A glycine set in a helix, with no side chain to cover its backbone, was the most distinctive residue of the binding site. The target was the Nitrosopumilus output domain-containing protein from a Thermoprotei archaeon, and the binder was a 113-residue nanobody. All structures and binding effects described here were computed, not measured.

Target sequence: MGLPTRARLVKEAVDEALSLFGPSVREVVYYHCEVKFGVKREEVVFRLGELMSCLEEIFSEASKVVERQILDRLSVKLKVDLKGRGLRELAEGLEELLASL

Starting nanobody: DVQLQASGGGSVQAGGSLRLSCVASQNINSFLFMGWYRQVPGSQRERVALIDGLFALYAGSVEGRFTISRDNAKNSIYLQMNNLKPEDSAVYYCRAFSSKSYWGQGTQVTVSS

The two are predicted to dock like this:
């Protein structure tokens, strides 16, 4: 079961990274992304570039810390070396990897 | 710069098998994914199979007949193509993605009836 499992792992990485700041902060992030960017919680894993834009609006400079937390967890969960990459840099590939063939 | 060398194409009769190989010039665990694509003249390149560190994905038209695999020690991926059909005839391309796409040279697969 490749596609649903892979999407779950990406969502887990995002949720875990946001939860480091507390569950209230995570819920604010998801609310803001939906209201401001039209990105529903279940869509976030398919719209990672927009997630990054949302994080920048909320966290400003600190968004890089959140981004690093997401990428570190993605590297472990997907068993790939993402060192030196940014979330926007990888968004096209991650979205393609999650899409059905 | 990343270089991908695809090989293993050829001509076979319908029902036959071929194994394609793609060797990368760097460690493949640094790619988000690698894959095989194919193109018939006049058509767009289509995705055949993708592989990352966890799973493989296949186009419906090849599922059950083709198997993608990777060998990190050899910096390579492979496409085992079984029960080949004339509609599988195409130029096959290897792709790797990290922050952008890298493409190998094509290898021709020709399946005659």
């Amino acid at each position: 079961m490749g596609l649903p499992t892979r999407a779950r792992l990406v969502k887990e990485a995002v949720d875990e990274a946001l939860s480091l700041f507390g569950p209230s902060v995570r819920e604010v992030v998801y609310y803001h992304c939906e209201v401001k960017f039209g990105v529903k919680r279940e869509e976030v894993v398919f719209r990672l570039g927009e997630l990054m834009s949302c994080l920048e609006e909320i966290f400003s400079e600190a968004s890089k810390v959140v981004e690093r937390q997401i990428l570190d967890r993605l590297s472990v969960k997907l068993k790939v070396d993402l060192k030196g990459r940014g979330l926007r840099e990888l968004a096209e590939g991650l979205e393609e990897l999650l899409a059905s063939l | 710069d990343v270089q991908l060398q695809a090989s293993g194409g050829g001509s076979v009769q319908a029902g036959g098998s071929l194994r394609l190989s793609c060797v990368a010039s760097q460690n493949i665990n640094s790619f988000l994914f690698m894959g095989w694509y194919r193109q018939v003249p006049g058509s767009q390149r289509e995705r055949v199979a993708l592989i990352d560190g966890l799973f493989a994905l296949y186009a419906g038209s090849v599922e059950g007949r083709f198997t993608i695999s990777r060998d990190n020690a050899k910096n390579s991926i492979y496409l085992q193509m079984n029960n080949l059909k004339p509609e599988d005839s195409a130029v096959y391309y290897c792709r790797a993605f990290s922050s952008k796409s890298y493409w190998g040279q094509g290898t021709q697969v020709t399946v005659s009836s």

Residues were numbered sequentially along each chain, without an antibody numbering scheme. The glycine, target G93, shared its helix with E89, L90, L94, E96, L97 and S100. The site also took in target R6 and the stretch from K77 to R85. Each edit was made on the current lead, initially the starting nanobody.

## Round 1: R95E

Binder R95, in CDR3, formed a salt bridge with target E96. With R95E in place, predicted binding was far weaker than for the current lead. The variant could not be placed reliably on the target. A likely cause was repulsion between the new carboxylate and that of target E96.

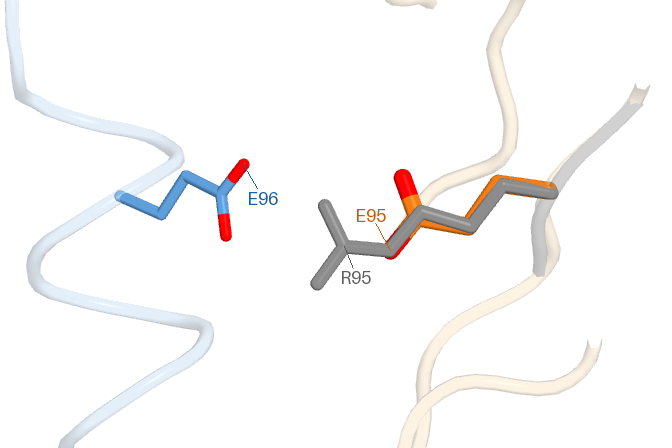
R95E overlaid on the earlier pose, with the old side chain in gray, the new one in orange and target E96 in blue. Throughout, dashed lines are the polar contacts of just the one model drawn; the text counts only contacts that most of the models share.

## Round 2: L32Y

Binder L32, in CDR1, rested against target G93, L94 and L97. With L32Y, the computed affinity fell sharply. No dependable binding geometry emerged, probably because a large ring with a polar hydroxyl fitted poorly into the nonpolar space that leucine had occupied.

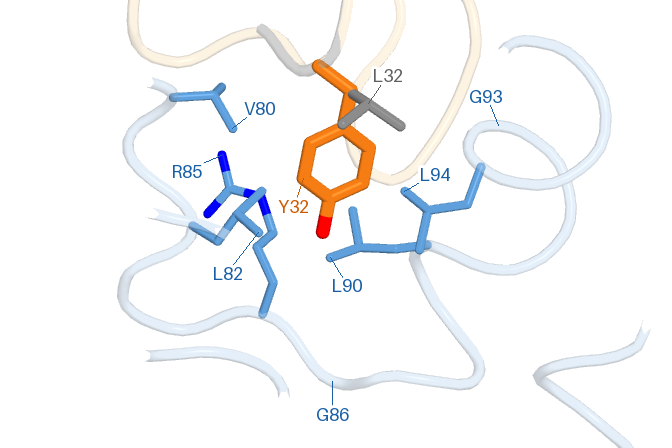
L32Y overlaid on the earlier pose, with target residues including L90, G93 and L94.

## Round 3: L54W

In CDR2, binder L54 lay against target L78 and K79, where a helix gave way to a loop. The predicted effect of L54W was to weaken binding greatly. The modelled complex was too uncertain to assign contacts, but the rigid indole may have needed more room than this edge of the site offered.

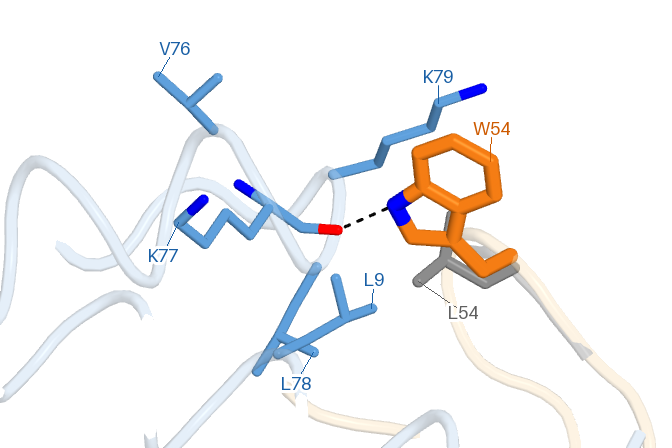
L54W with target L9 and the stretch from V76 to K79.

## Round 4: L32A

L32A cut back to a methyl group the binder side chain that touched target G93, L94 and L97. With this edit applied, binding was expected to be greatly reduced. The variant had no convincing placement. Alanine was presumably too short to fill the space beside the target leucines and shield them from water.

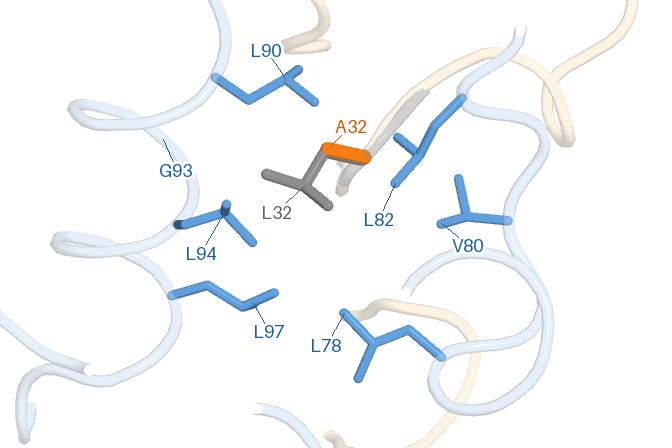
L32A overlaid on the earlier pose, with target residues including G93, L94 and L97.

## Round 5: F97I

Binder F97, in CDR3, covered target G93. For the F97I variant, modelled binding deteriorated severely, and no reliable complex was obtained. A flat aromatic ring can lie close to the backbone exposed at a glycine, a fit that branched isoleucine probably could not reproduce.

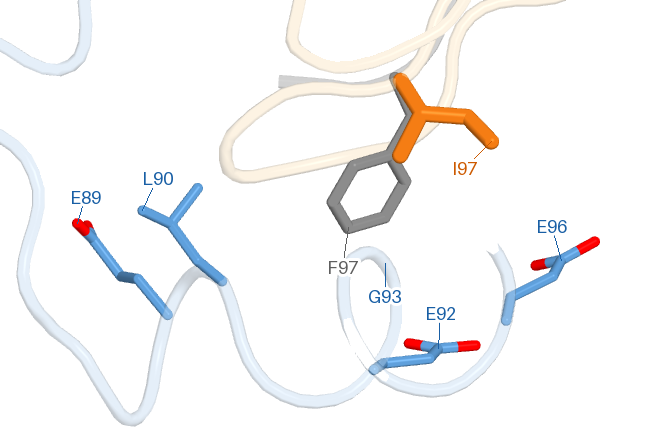
F97I overlaid on the earlier pose, with target E89, L90, E92, G93 and E96.

## Round 6: L32F

L32F put a nonpolar ring in place of the binder leucine that met target G93, L94 and L97. Introducing it greatly decreased the predicted affinity. The binding geometry was unresolved. Since phenylalanine lacks the hydroxyl of tyrosine, size and shape seemed a better explanation than polarity for both aromatic variants.

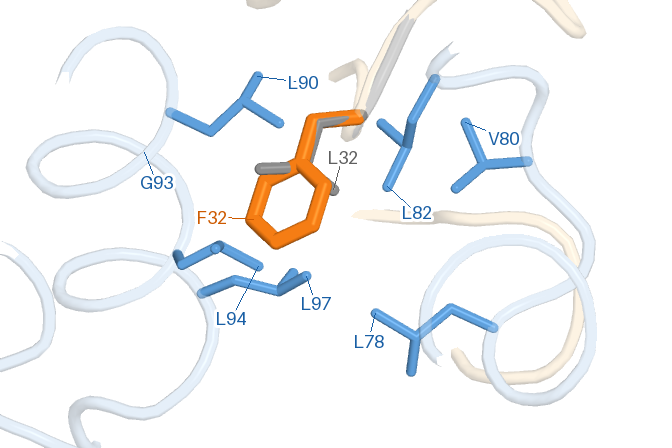
L32F overlaid on the earlier pose, with target residues including L90, G93, L94 and L97.

## Round 7: F97Y

F97Y added a hydroxyl to the binder ring lying over target G93. With it in place, computed binding was much weaker than for the current lead, still the starting nanobody.

Binder Y97 stayed against target G93 and formed hydrogen bonds to the backbone of target E89 and G93, so the contacts did not explain the loss. Possibly those bonds failed to repay the cost of stripping water from the hydroxyl.

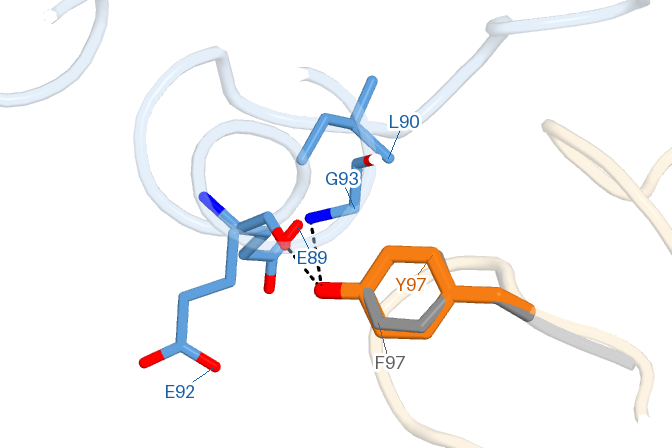
F97Y with target E89, L90, E92 and G93.

## Round 8: L57S

Binder L57, in CDR2, leaned on target R6 and L101. With L57S, the predicted affinity rose, and the variant became the current lead.

Binder S57 kept the contact with target L101 and made hydrogen bonds to target R6 and S100. Nearby, binder G53 gained a backbone-to-backbone hydrogen bond with target L78, and binder F55 reached target L9. A small hydroxyl side chain apparently suited these partly polar surroundings and may have let CDR2 settle closer.

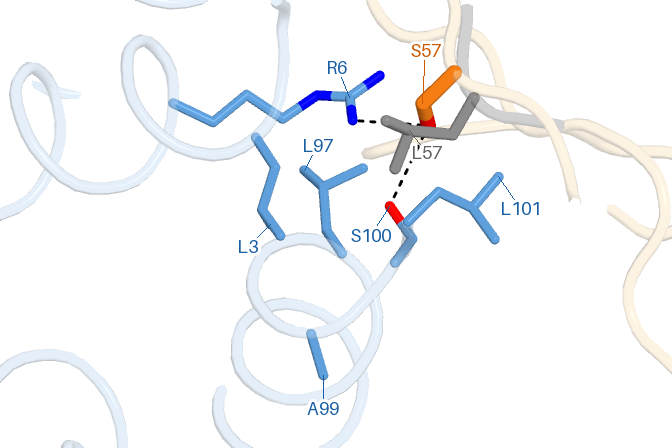
L57S with target residues including R6, S100 and L101.

## Round 9: S99F

Binder S99, in CDR3, touched target E89. What S99F did in the prediction was weaken binding, and the edit was dropped.

Binder F99 lay against target R85 instead. Several CDR2 contacts disappeared: the hydrogen bonds from binder G53 to target L78 and from binder S57 to target R6, and the packing of binder F55 against target L9. The bulky ring may have shifted the nanobody enough to loosen another loop.

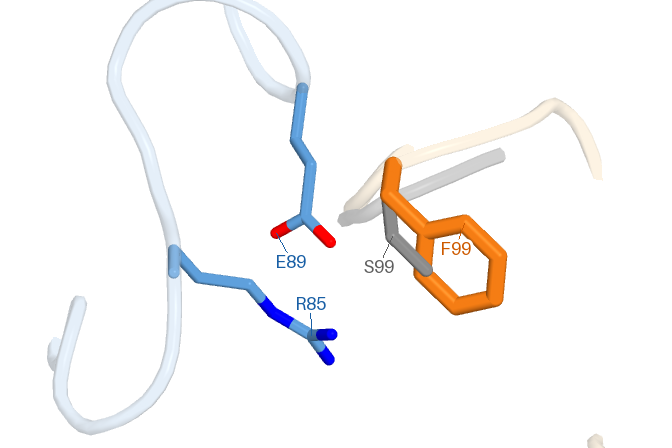
S99F with target R85 and E89.

## Round 10: S98Q

Binder S98, in CDR3, only grazed target R85, E89 and L90. With S98Q applied, predicted binding was roughly maintained, and the current lead was kept.

Binder Q98 lay along target R85 and formed a hydrogen bond with it, while binder framework residue R47 lost its salt bridge with target E96. The gain and the loss may have offset each other.

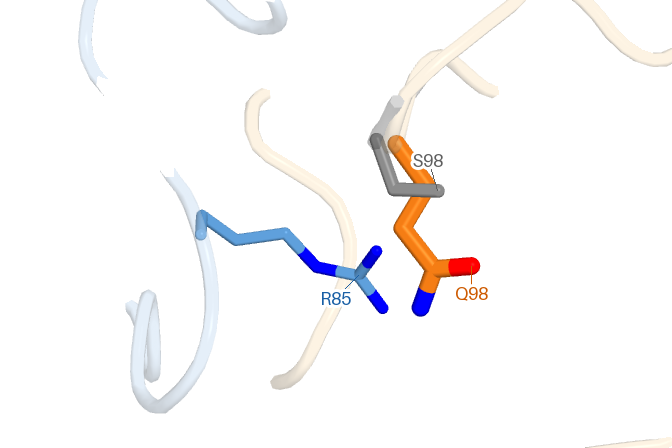
S98Q with target R85.

## Round 11: D52N

Binder D52, in CDR2, formed a salt bridge with target R6. For the D52N variant, computed binding deteriorated greatly.

Binder N52 made only glancing contact with target L78 and L97. Binder G53 lost its backbone hydrogen bond to target L78, and binder F55 lost both its contact with target T5 and its backbone hydrogen bond to target R6. Because asparagine is close to aspartate in size, the result suggested that the negative charge anchored this loop.

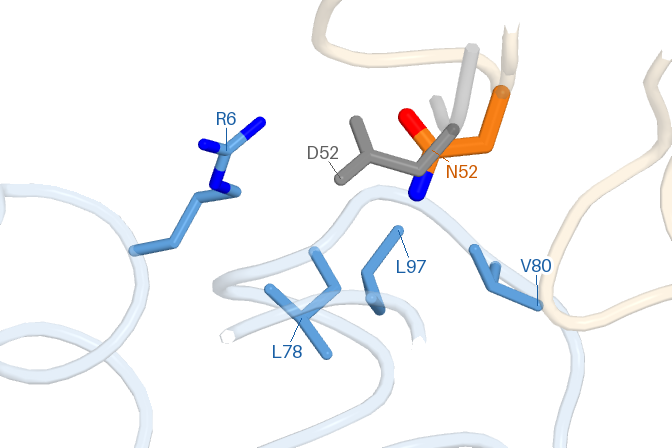
D52N with target R6, L78, V80 and L97.

## Round 12: D52V

D52V replaced the binder carboxylate paired with target R6 by a branched hydrocarbon. Introducing it sharply decreased the modelled affinity. No trustworthy arrangement of the two chains was found. Valine could not pair with arginine, and the nonpolar target residues nearby apparently offered too little in return.

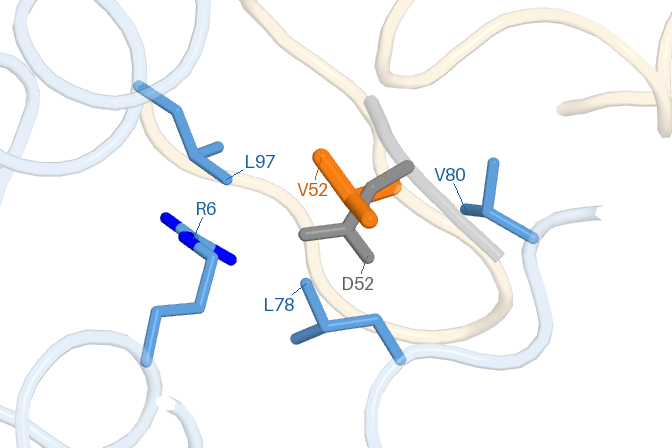
D52V with target R6, L78, V80 and L97.

## Round 13: S30R

Binder S30, in CDR1, lay just within reach of target D81 and R85. With S30R in place, predicted binding was stronger than for the current lead, and the edit was carried forward to give S30R/L57S.

The contacts did not account for the gain: binder R30 sat near the like charge of target R85, and binder S99 no longer rested against target E89. Attraction to the acidic target D81 was one possible contribution.

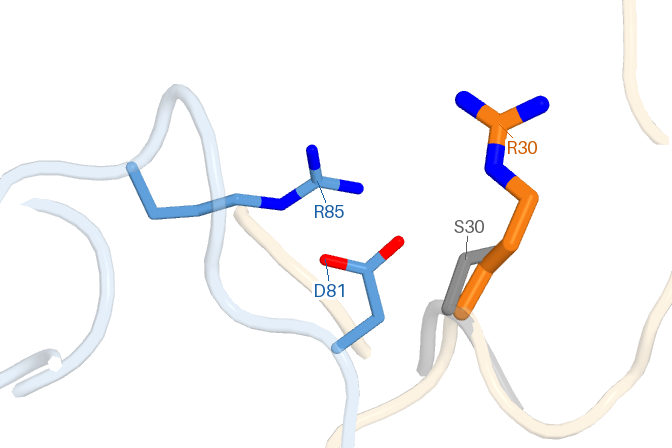
S30R with target D81 and R85.

## Round 14: L32F

L32F was made again, now on S30R/L57S, in which binder L32 still contacted target G93, L94 and L97. With this edit, the computed affinity fell steeply. The variant could not be positioned with confidence, suggesting that the retained edits had made no extra room for a ring.

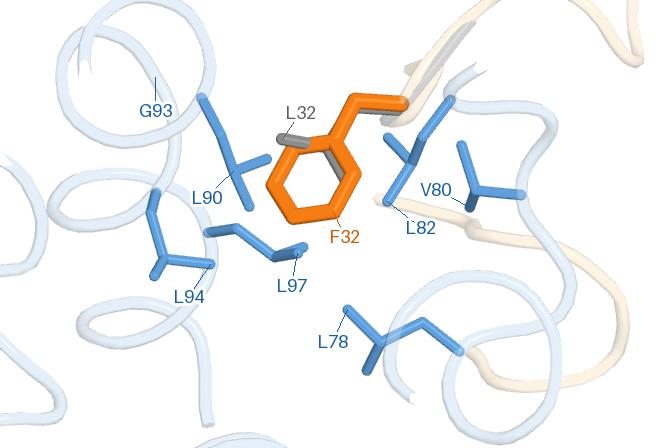
L32F with target residues including L90, G93, L94 and L97.

## Round 15: R95D

R95D placed a short acidic side chain where the binder arginine had paired with target E96. Its predicted effect was to weaken binding severely. No credible complex emerged. As with glutamate, a negative charge facing target E96 was the probable cause.

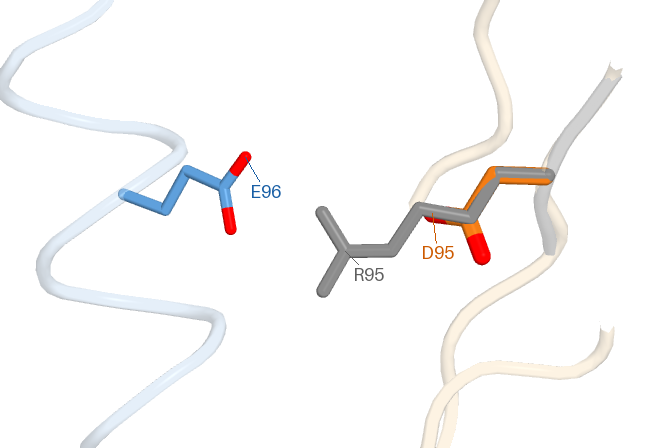
R95D overlaid on the earlier pose, with target E96.

## Round 16: F55G

Binder F55, in CDR2, contacted target T5, R6 and L9, and its backbone formed a hydrogen bond with that arginine. With F55G applied, modelled binding was enhanced, and S30R/F55G/L57S became the current lead.

Binder G55 merely brushed target R6 and L101. However, binder L54 gained contact with target R6, and binder S57 formed a hydrogen bond to the backbone of target S100. Binder L32 exchanged target L97 for L90, and binder framework residue Y37 lost its hydrogen bond to target E96. Removing the ring, or adding the backbone freedom of glycine, may have let neighbouring residues fit better.

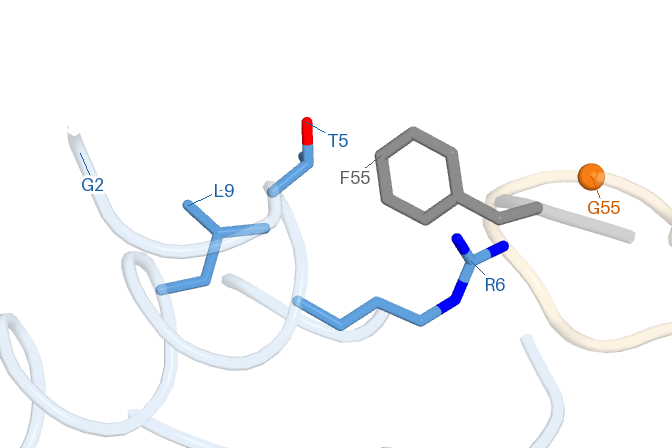
F55G with target G2, T5, R6 and L9.

## Round 17: D52Y

Binder D52 now touched target L101 as well as pairing with target R6. For the D52Y variant, predicted binding deteriorated drastically. Its position on the target was uncertain. Loss of the charge pair was again the likely reason, perhaps compounded by the bulk of tyrosine.

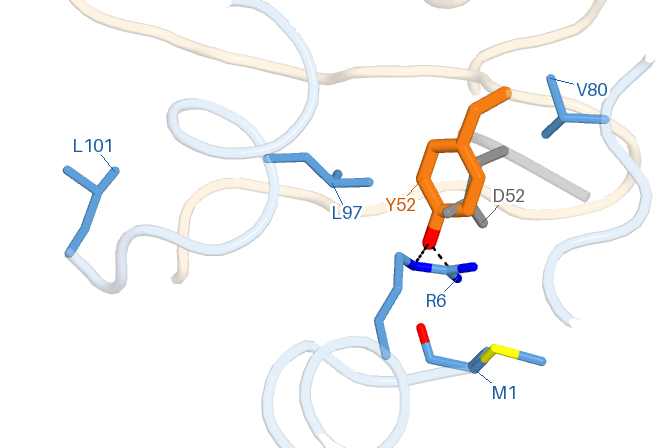
D52Y with target residues including R6, L97 and L101.

## Round 18: R95L

R95L substituted a neutral side chain for the binder arginine that bridged to target E96. Introducing it left the computed affinity about unchanged, and the edit was not retained.

Binder L95 made no consistent contact with the target. Binder L32 lost its contact with target L90, and binder S99 lost a hydrogen bond to target E89. The salt bridge thus appeared dispensable, which supported repulsion as the explanation for R95E and R95D.

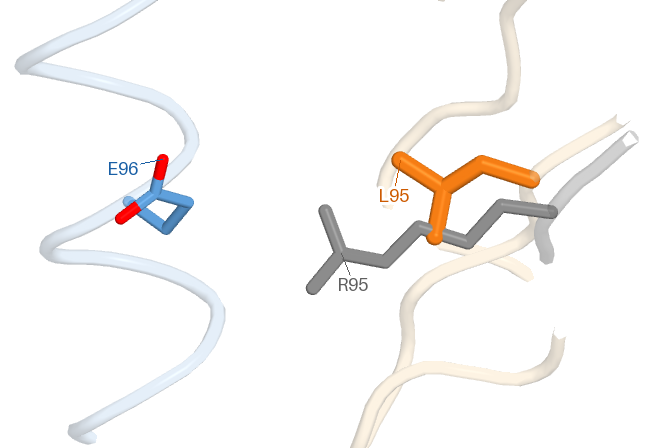
R95L with target E96.

## The resulting design and the site

The best design overall was S30R/F55G/L57S, which was predicted to bind far better than the starting nanobody.

Final sequence: DVQLQASGGGSVQAGGSLRLSCVASQNINRFLFMGWYRQVPGSQRERVALIDGLGASYAGSVEGRFTISRDNAKNSIYLQMNNLKPEDSAVYYCRAFSSKSYWGQGTQVTVSS

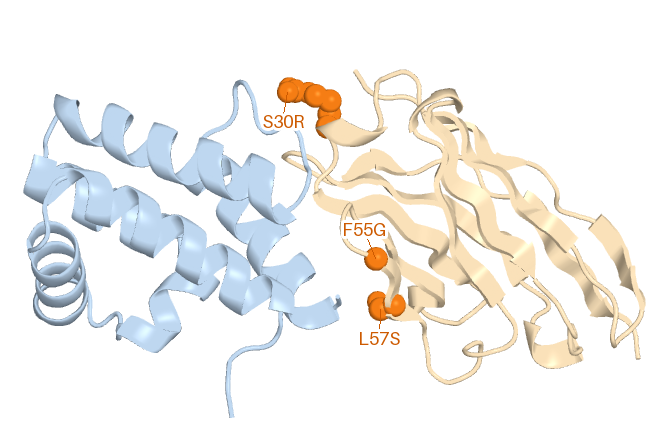
The whole final complex, with the target in pale blue, the binder in pale orange and the S30R/F55G/L57S positions as orange spheres.

Its interface was modelled with confidence. Binder L32, F33 and F97 covered the target helix from L90 to L97, flanked by binder S99 at target E89 and binder R95 at target E96. Binder N29 kept a backbone hydrogen bond with target D81. Binder R30, though still close to target R85, formed a salt bridge with target D81 and a hydrogen bond to the backbone of target K83, a plausible basis for its benefit. In CDR2, binder D52 and L54 engaged target R6, while binder L50, D52 and S57 met target L101.

For this target, the predictions favored a close match of shape around G93: leucine at binder position 32 over alanine or either aromatic residue tried, and phenylalanine at 97 over isoleucine or tyrosine. They also favored complementary charges, with aspartate at binder position 52 facing target R6 and arginine at 30 near target D81. Elsewhere in CDR2, they preferred leucine at 54, glycine at 55 and a small polar serine at 57. Binder position 95 accepted arginine or leucine, and 98 accepted serine or glutamine. The predictions argued against large rings at binder positions 54 and 99, removal of the charge at 52, and an acidic side chain at 95 opposite target E96.